Fitting an antibody to an archaeal CRM domain

A helical protein surface that mixes greasy side chains with lysines and glutamates poses a chemical problem: a binder must cover the nonpolar patches without stranding charged groups away from water. The target here, an archaeal CRM domain-containing protein, offered such a surface to an antibody Fv. All structures and binding effects were computed rather than measured, and they may be mistaken.

Target sequence: MMDKVVLGRLALDIPVSVQVGKNGISDALLKELGILLKKRKLIKVRLLRSFLGTSEKKETIEHLATVTQSQVVFARGNTFALYREKL

Starting antibody: VH: QVQLVQSGAEVKKPGASVKVSCKASGYTYTFYYIHWVRQAPGQGLEWMGTISTKFPFTNYAQKFQGRVSMTRDTSTSTVYMELSSLRYEDTAVYYCARYDWGYDEDTGDFIYSERHYWGQGTLVTVSS VL: QSVLTQPASVSGSPGQSITISCTGTSSDVGDSNDVSWYQQHPGKAPKLMIYEVSKRPSGVSSRFSGSKSGNTASLTISGLQAEDEADYYCFSIQYDLYIVFGGGTKLTVL

The two are predicted to dock like this:
């Protein structure tokens, strides 16, 4: 398994690829995450204020990591990165 | 200690629907997943679908898509599985199960837990 | 739909070691760290014996061990005992919490 420190440093230099807003965590969002994780393995996600007013940040990060079967390698502010080793 | 308690056995006619409940008790966080698994007599375990107790998330096995519906009632810590258009081959024991897991904030690793909980099973018999 | 392949049955004598295989795709097994094994006695719910390929839950005998090579996961039971006679299932958790079960293996202790 790749070192979280290395992955977290890589995540600093990538742009946010996915934003979670007022529409919440929809089927479309999960499909988008799956496509991006398959192609890039490492992606960065931002939780917008319109979403955070109705949901807890920590539980959201855990939910998205769980359903995508990915590792959380970076979390700072309202931004986190997911890494998926599985193809 | 977490326990999953299911509704009692049911006898249904072909073409009817059945709704099985699964109530969690014990020390339970409000955020987890319930998996529905069935086992026909003399057969193996068959995954039917998964529902989140907090987020708008369901995933149904393709075989059951269109006939299965999973819902939740967070006020009673209860999840429901409804299977419609019942056939004779739907005769089975239906289980709800919870597999705890999460991520480690320090390492970020996705951790599968040894905490697996199964309901006692609900026998659904489909007969004329 | 994806299926994990297990032998239908295996047998062994008390004190012997036996191995049950579970073969799937790279996504179900080869690249997965989430392969688990359940034991099921007649009329009872499944009991977790191995998780994360090779980890044992508290209270599970060290006679049970798990491993993986390529696209095949294995459950090994050493020092076979009469109470080990049961059905054994592998399973794997996938994206969107899609679960794949093996077809099950009946272990007979002779």
């Amino acid at each position: 398994m790749m070192d979280k420190v290395v992955l977290g440093r890589l995540a600093l230099d990538i742009p946010v690829s996915v934003q979670v807003g007022k529409n919440g965590i929809s089927d479309a969002l999960l499909k988008e995450l799956g496509i991006l994780l398959k192609k890039r393995k490492l992606i960065k996600v931002r939780l917008l204020r319109s979403f955070l007013g109705t949901s807890e940040k920590k539980e959201t990060i855990e939910h998205l990591a769980t359903v995508t079967q990915s590792q959380v390698v970076f979390a700072r502010g309202n931004t986190f990165a997911l890494y998926r080793e599985k193809l | 200690q977490v326990q999953l308690v299911q509704s009692g056995a049911e006898v249904k006619k072909p073409g009817a629907s059945v709704k099985v409940s699964c109530k969690a008790s014990g020390y339970t966080y409000t955020f987890y997943y319930i998996h529905w698994v069935r086992q026909a007599p003399g057969q193996g375990l068959e995954w039917m679908g998964t529902i989140s107790t907090k987020f708008p998330f369901t995933n149904y096995a393709q075989k059951f898509q269109g006939r299965v519906s999973m819902t939740r009632d967070t006020s009673t810590s209860t999840v429901y599985m409804e299977l419609s258009s019942l056939r004779y081959e739907d005769t089975a024991v239906y289980y709800c199960a919870r597999y705890d897991w999460g991520y480690d904030e320090d390492t970020g690793d996705f951790i599968y837990s040894e905490r697996h909980y199964w309901g006692q099973g609900t026998l659904v018999t489909v007969s004329s | 739909q994806s299926v994990l392949t297990q032998p239908a049955s295996v047998s062994g004598s008390p004190g012997q070691s036996i191995t049950i295989s579970c073969t799937g795709t790279s996504s179900d097994v080869g690249d997965s760290n989430d392969v688990s094994w359940y034991q099921q006695h007649p009329g009872k719910a499944p009991k977790l014996m191995i998780y994360e390929v090779s980890k044992r839950p508290s209270g599970v005998s060290s006679r049970f061990s798990g491993s993986k090579s390529g696209n095949t996961a294995s459950l090994t039971i050493s020092g076979l005992q009469a109470e080990d006679e049961a059905d054994y299932y592998c399973f794997s958790i996938q994206y969107d919490l899609y679960i794949v079960f093996g077809g099950g293996t009946k272990l007979t202790v002779l």

Numbering ran sequentially along each chain, not by an antibody scheme. At the start, the heavy-chain loops lay across the target helix bearing E59, H63 and T66, while light-chain CDR-L3 met target V67 and T68. Each step modified the running best.

Step 1 assessed light-chain S32Y, which was predicted to outperform the starting design. The CDR-L1 serine had made no lasting contact, whereas tyrosine hydrogen-bonded to target R84 and lay against R84 and K86. Neighbouring light-chain D31 gained a salt bridge to target K86. An aromatic ring suits the long stems of basic side chains, and the added reach probably helped. The substitution was kept.

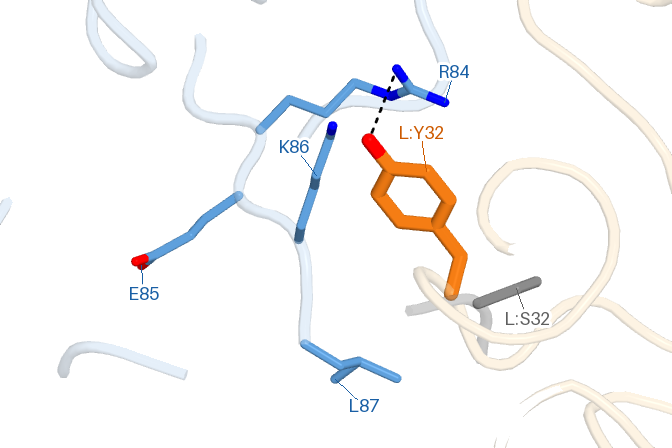
Light-chain S32Y near target R84 and K86, with the old side chain gray, the new one orange and target residues blue. Only one of the repeated predictions is pictured each time, with dashes for its possible hydrogen bonds; the text follows the consensus of the predictions, so the two can differ.

Step 2, heavy-chain F31Y plus light-chain D96I + L97V, was classed by prediction as strongly affinity-reducing. Heavy-chain F31 had rested on target E59 and H63, light-chain D96 had bonded backbone to backbone with target V67, and light-chain L97 had covered target T66 and V67. The variant could not be placed reliably, leaving the cause unresolved.

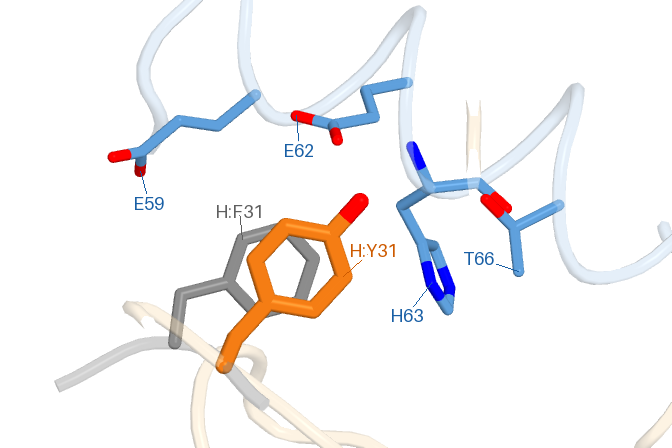
Heavy-chain F31Y near target E59, E62 and H63.

In step 3, heavy-chain Y33R seemed to hurt predicted binding badly. This CDR-H1 tyrosine had hydrogen-bonded to target H63 while pressing against H63 and T66. No trustworthy pose emerged with arginine, whose flexible, charged chain was presumably a poor replacement for a rigid ring.

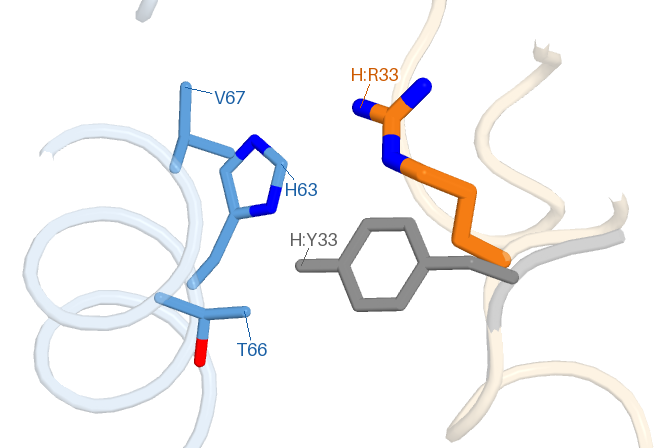
Heavy-chain Y33R overlaid near target H63, T66 and V67.

Step 4, heavy-chain F57P + Y103G + F110N, gave a binder computed to be far looser than the running best. Heavy-chain F57 had covered target L30, H63 and V67, while heavy-chain F110 only grazed the surface and Y103 had no stable contact in that model. The new arrangement was uncertain. Removing these rings, or introducing proline and glycine, might have disturbed both packing and loop shape.

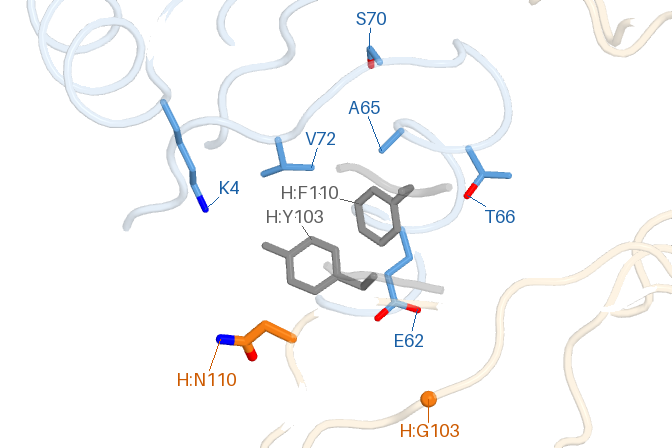
Heavy-chain Y103G + F110N overlaid near target E62, A65, T66 and V72.

In step 5, heavy-chain F31H + Y33N plus light-chain D96N was predicted to be highly detrimental. The antibody docked differently. Heavy-chain H31 now met target V6, heavy-chain N33 bonded to target L10 and D13, and light-chain N96 had no persistent partner. The new hydrogen bonds apparently did not make up for leaving the site around target H63.

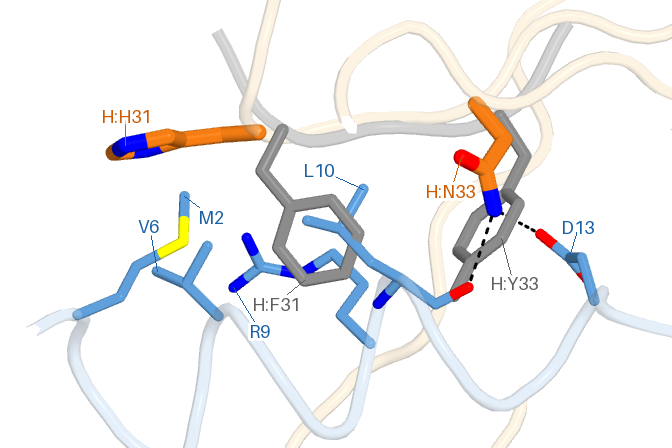
Heavy-chain F31H + Y33N near target V6, L10 and D13.

Step 6 assessed heavy-chain G108L, which outperformed the running best in the predictions. This CDR-H3 glycine had bonded backbone to backbone with target V72. Leucine instead touched target F74 and hydrogen-bonded through its backbone to target K4, which also gained a salt bridge from heavy-chain D109. Added nonpolar contact and a resettled loop plausibly explained the gain, and the substitution was carried forward.

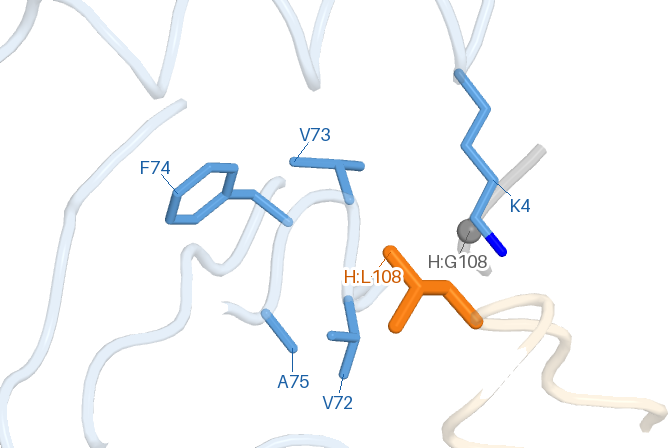
Heavy-chain G108L near target K4, V72 and F74.

Step 7, heavy-chain S52N + D109N plus light-chain G30E, was classed as sharply reducing predicted affinity. Heavy-chain N52 reached target H63, and heavy-chain N109 traded the salt bridge with target K4 for a hydrogen bond. Light-chain E30 pressed on target L87, which glycine had only brushed. Meanwhile light-chain D31 and Y32 lost their polar links to target R84, K86 and L87, a possible cause that could not be assigned to any one substitution.

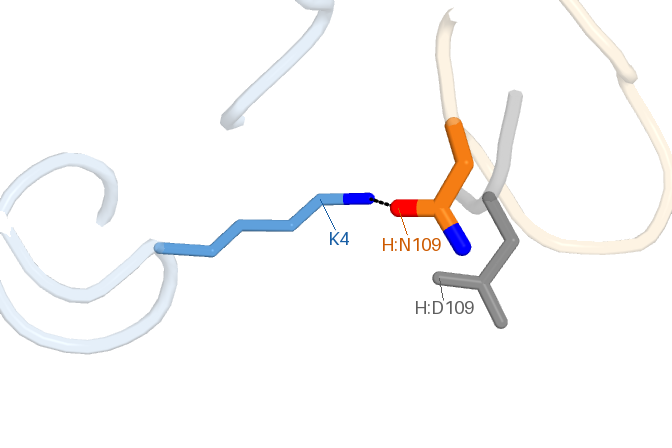
Heavy-chain D109N near target K4.

In step 8, heavy-chain Y99F + D109N plus light-chain D96L seemed to help predicted binding. Heavy-chain position 99 made no regular contact either way, and N109 again hydrogen-bonded to target K4 in place of the salt bridge. Light-chain L96 retained the backbone bond to target V67 and added packing against L30 and V67. Leucine suits that greasy patch better than aspartate, though its contribution was not isolated. All three substitutions were kept.

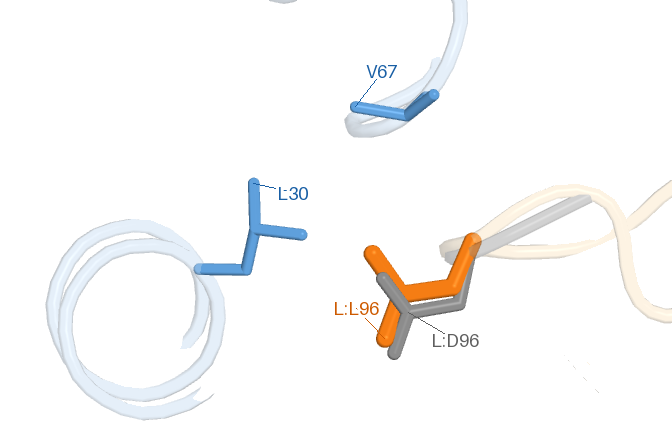
Light-chain D96L near target L30 and V67.

Step 9, heavy-chain Y103R plus light-chain Y32I + Y95T, was modelled as much looser than the running best. The pose shifted, and heavy-chain R103 contacted target E62 and T66 where tyrosine had covered I61, E62 and V72. Light-chain I32 lost hold of target R84 through K86. Light-chain T95 touched target Q69 but lacked tyrosine's hydrogen bonds to the backbone of target L30 and G34. The shorter light-chain residues probably could not span those gaps.

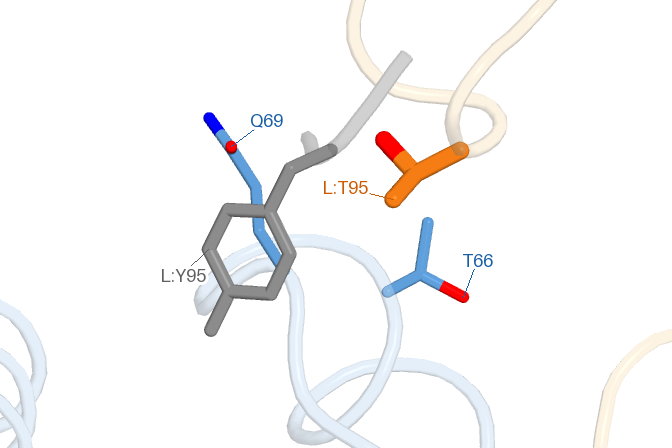
Light-chain Y95T near target T66 and Q69.

In step 10, heavy-chain Y103F plus light-chain Y95N + L96I was predicted to be very detrimental. Heavy-chain F103 retained only target E62. Light-chain N95 merely skimmed target L30 and G34, and light-chain I96 kept the backbone bond to target V67 but lost leucine's packing. A new salt bridge from light-chain D34 to target R84 apparently could not compensate.

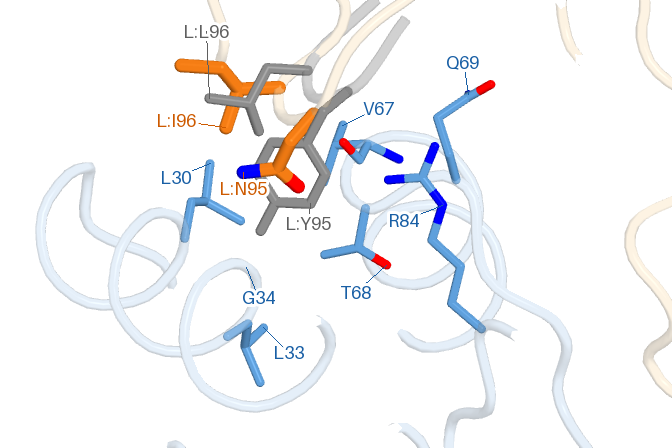
Light-chain Y95N + L96I near target L30, G34, V67 and T68.

Step 11 assessed heavy-chain E105D, which was predicted to perform like the running best. Glutamate had leaned on target K58, while the shorter aspartate made no sustained contact. That interaction therefore seemed dispensable, and the running best stood.

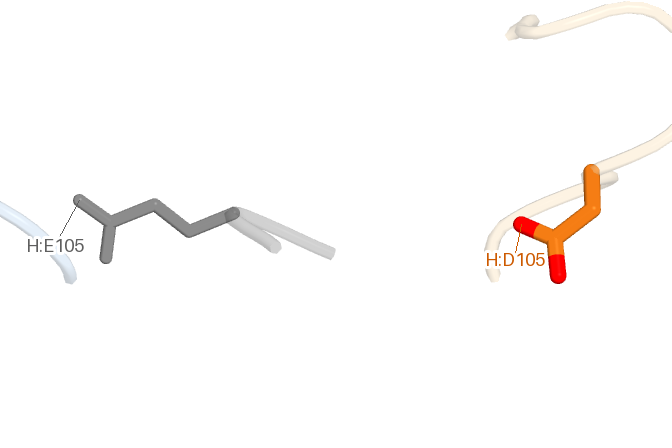
Heavy-chain E105D, with no target residue close enough to draw.

Step 12, heavy-chain Y33Q, was classed by prediction as severely affinity-reducing. The tyrosine had bonded to target H63 and covered H63, T66 and V67, and glutamine yielded no dependable pose. Together with the arginine result, this suggested that hydrogen-bonding ability alone could not replace the ring.

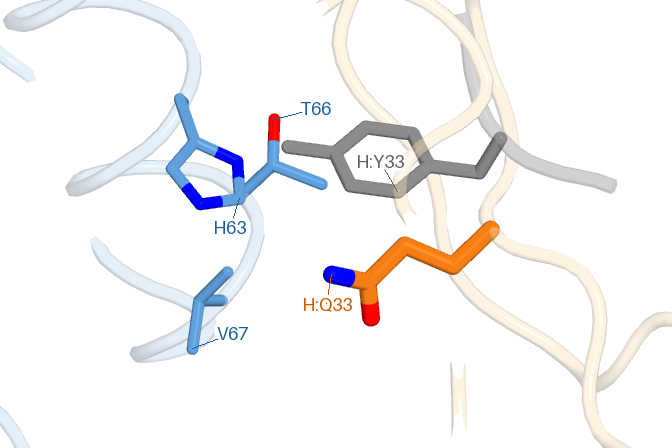
Heavy-chain Y33Q near target H63, T66 and V67.

In step 13, heavy-chain K54I plus light-chain D31E + L97Q seemed to hurt modelled binding greatly. Heavy-chain K54 had paired with target E59, light-chain D31 with target K86, and light-chain L97 had covered target T66 and V67. The variant's placement was unreliable, so deleting a charge, lengthening an acid or making a greasy contact polar could each have mattered.

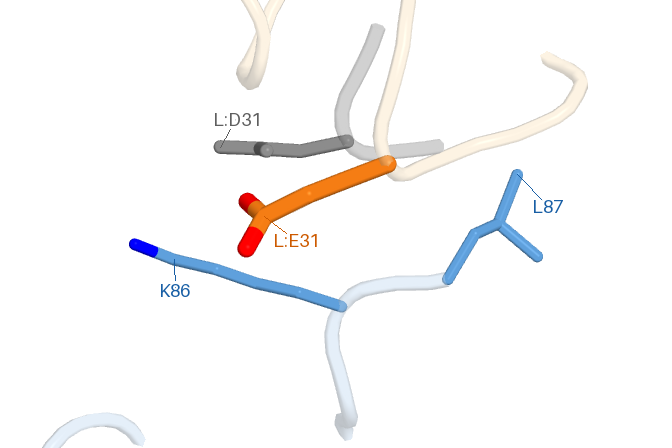
Light-chain D31E overlaid near target K86 and L87.

Step 14, heavy-chain Y103F, was computed to be on par with the running best and was not adopted. Phenylalanine covered target I61, E62 and V72 just as tyrosine had, so the hydroxyl seemed unnecessary. This also pointed to the light-chain substitutions as the likelier trouble in step 10.

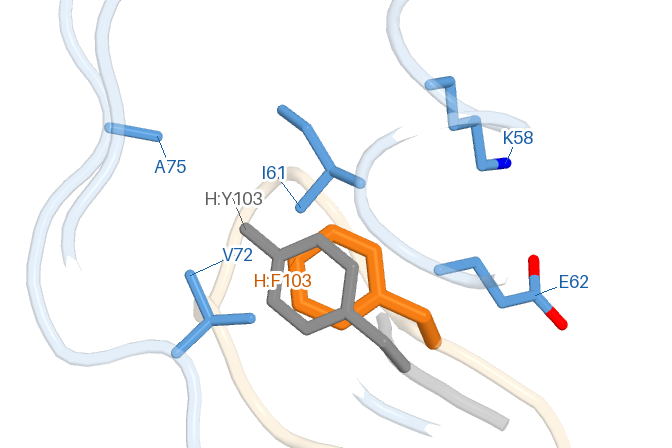
Heavy-chain Y103F near target I61, E62 and V72.

In step 15, heavy-chain Y33V + F55W + F57L was predicted to be strongly detrimental. Heavy-chain F55 had rested on target I25, E59, T60 and H63, with heavy-chain Y33 and F57 also meeting that histidine. No credible pose was found. Hydrophobicity alone seemed insufficient, although losing the tyrosine might have explained the entire effect.

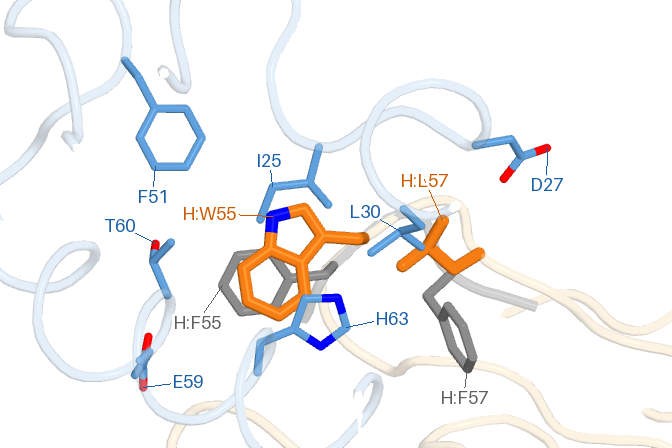
Heavy-chain F55W + F57L overlaid near target I25, L30 and H63.

Step 16 assessed heavy-chain W101F, which matched the running best in the predictions. Either ring sat against target T66, and heavy-chain L108 picked up contact with target A75. The smaller aromatic appeared adequate, but the substitution was not retained.

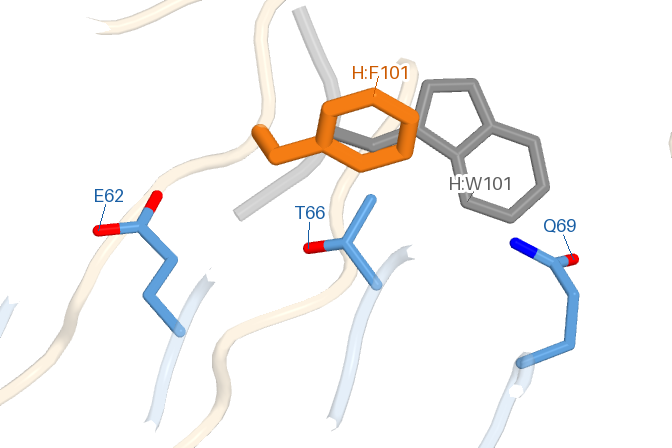
Heavy-chain W101F near target E62, T66 and Q69.

The overall best was the step 8 design, carrying heavy-chain Y99F + G108L + D109N and light-chain S32Y + D96L. It was predicted to bind far better than the starting antibody, with a confidently modelled interface.

Final antibody: VH: QVQLVQSGAEVKKPGASVKVSCKASGYTYTFYYIHWVRQAPGQGLEWMGTISTKFPFTNYAQKFQGRVSMTRDTSTSTVYMELSSLRYEDTAVYYCARFDWGYDEDTLNFIYSERHYWGQGTLVTVSS VL: QSVLTQPASVSGSPGQSITISCTGTSSDVGDYNDVSWYQQHPGKAPKLMIYEVSKRPSGVSSRFSGSKSGNTASLTISGLQAEDEADYYCFSIQYLLYIVFGGGTKLTVL

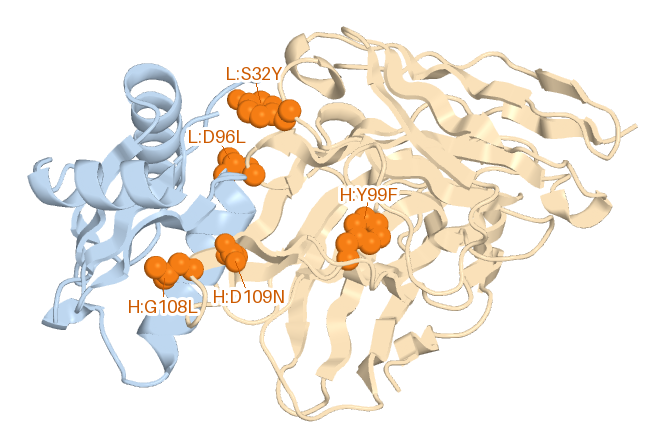
The final complex, with the target pale blue, the antibody pale orange and substituted side chains as orange spheres.

Against this target, the predictions favored aromatic cover around target H63, most clearly from heavy-chain Y33, alongside heavy-chain F31, F55 and F57. They also favored tyrosine at light-chain 32 for the target's basic tail and leucine at heavy-chain 108 near target K4. On evidence from combined substitutions only, they supported light-chain Y95 reaching the target backbone at L30 and G34, light-chain leucines 96 and 97 around target V67, and the charge pairs of heavy-chain K54 with target E59 and light-chain D31 with target K86. Heavy-chain 101, 103 and 105 tolerated conservative swaps. The changes to avoid were replacing heavy-chain Y33 with a flexible polar residue, shrinking several contact rings at once, and loosening the light-chain grip on target R84 through L87.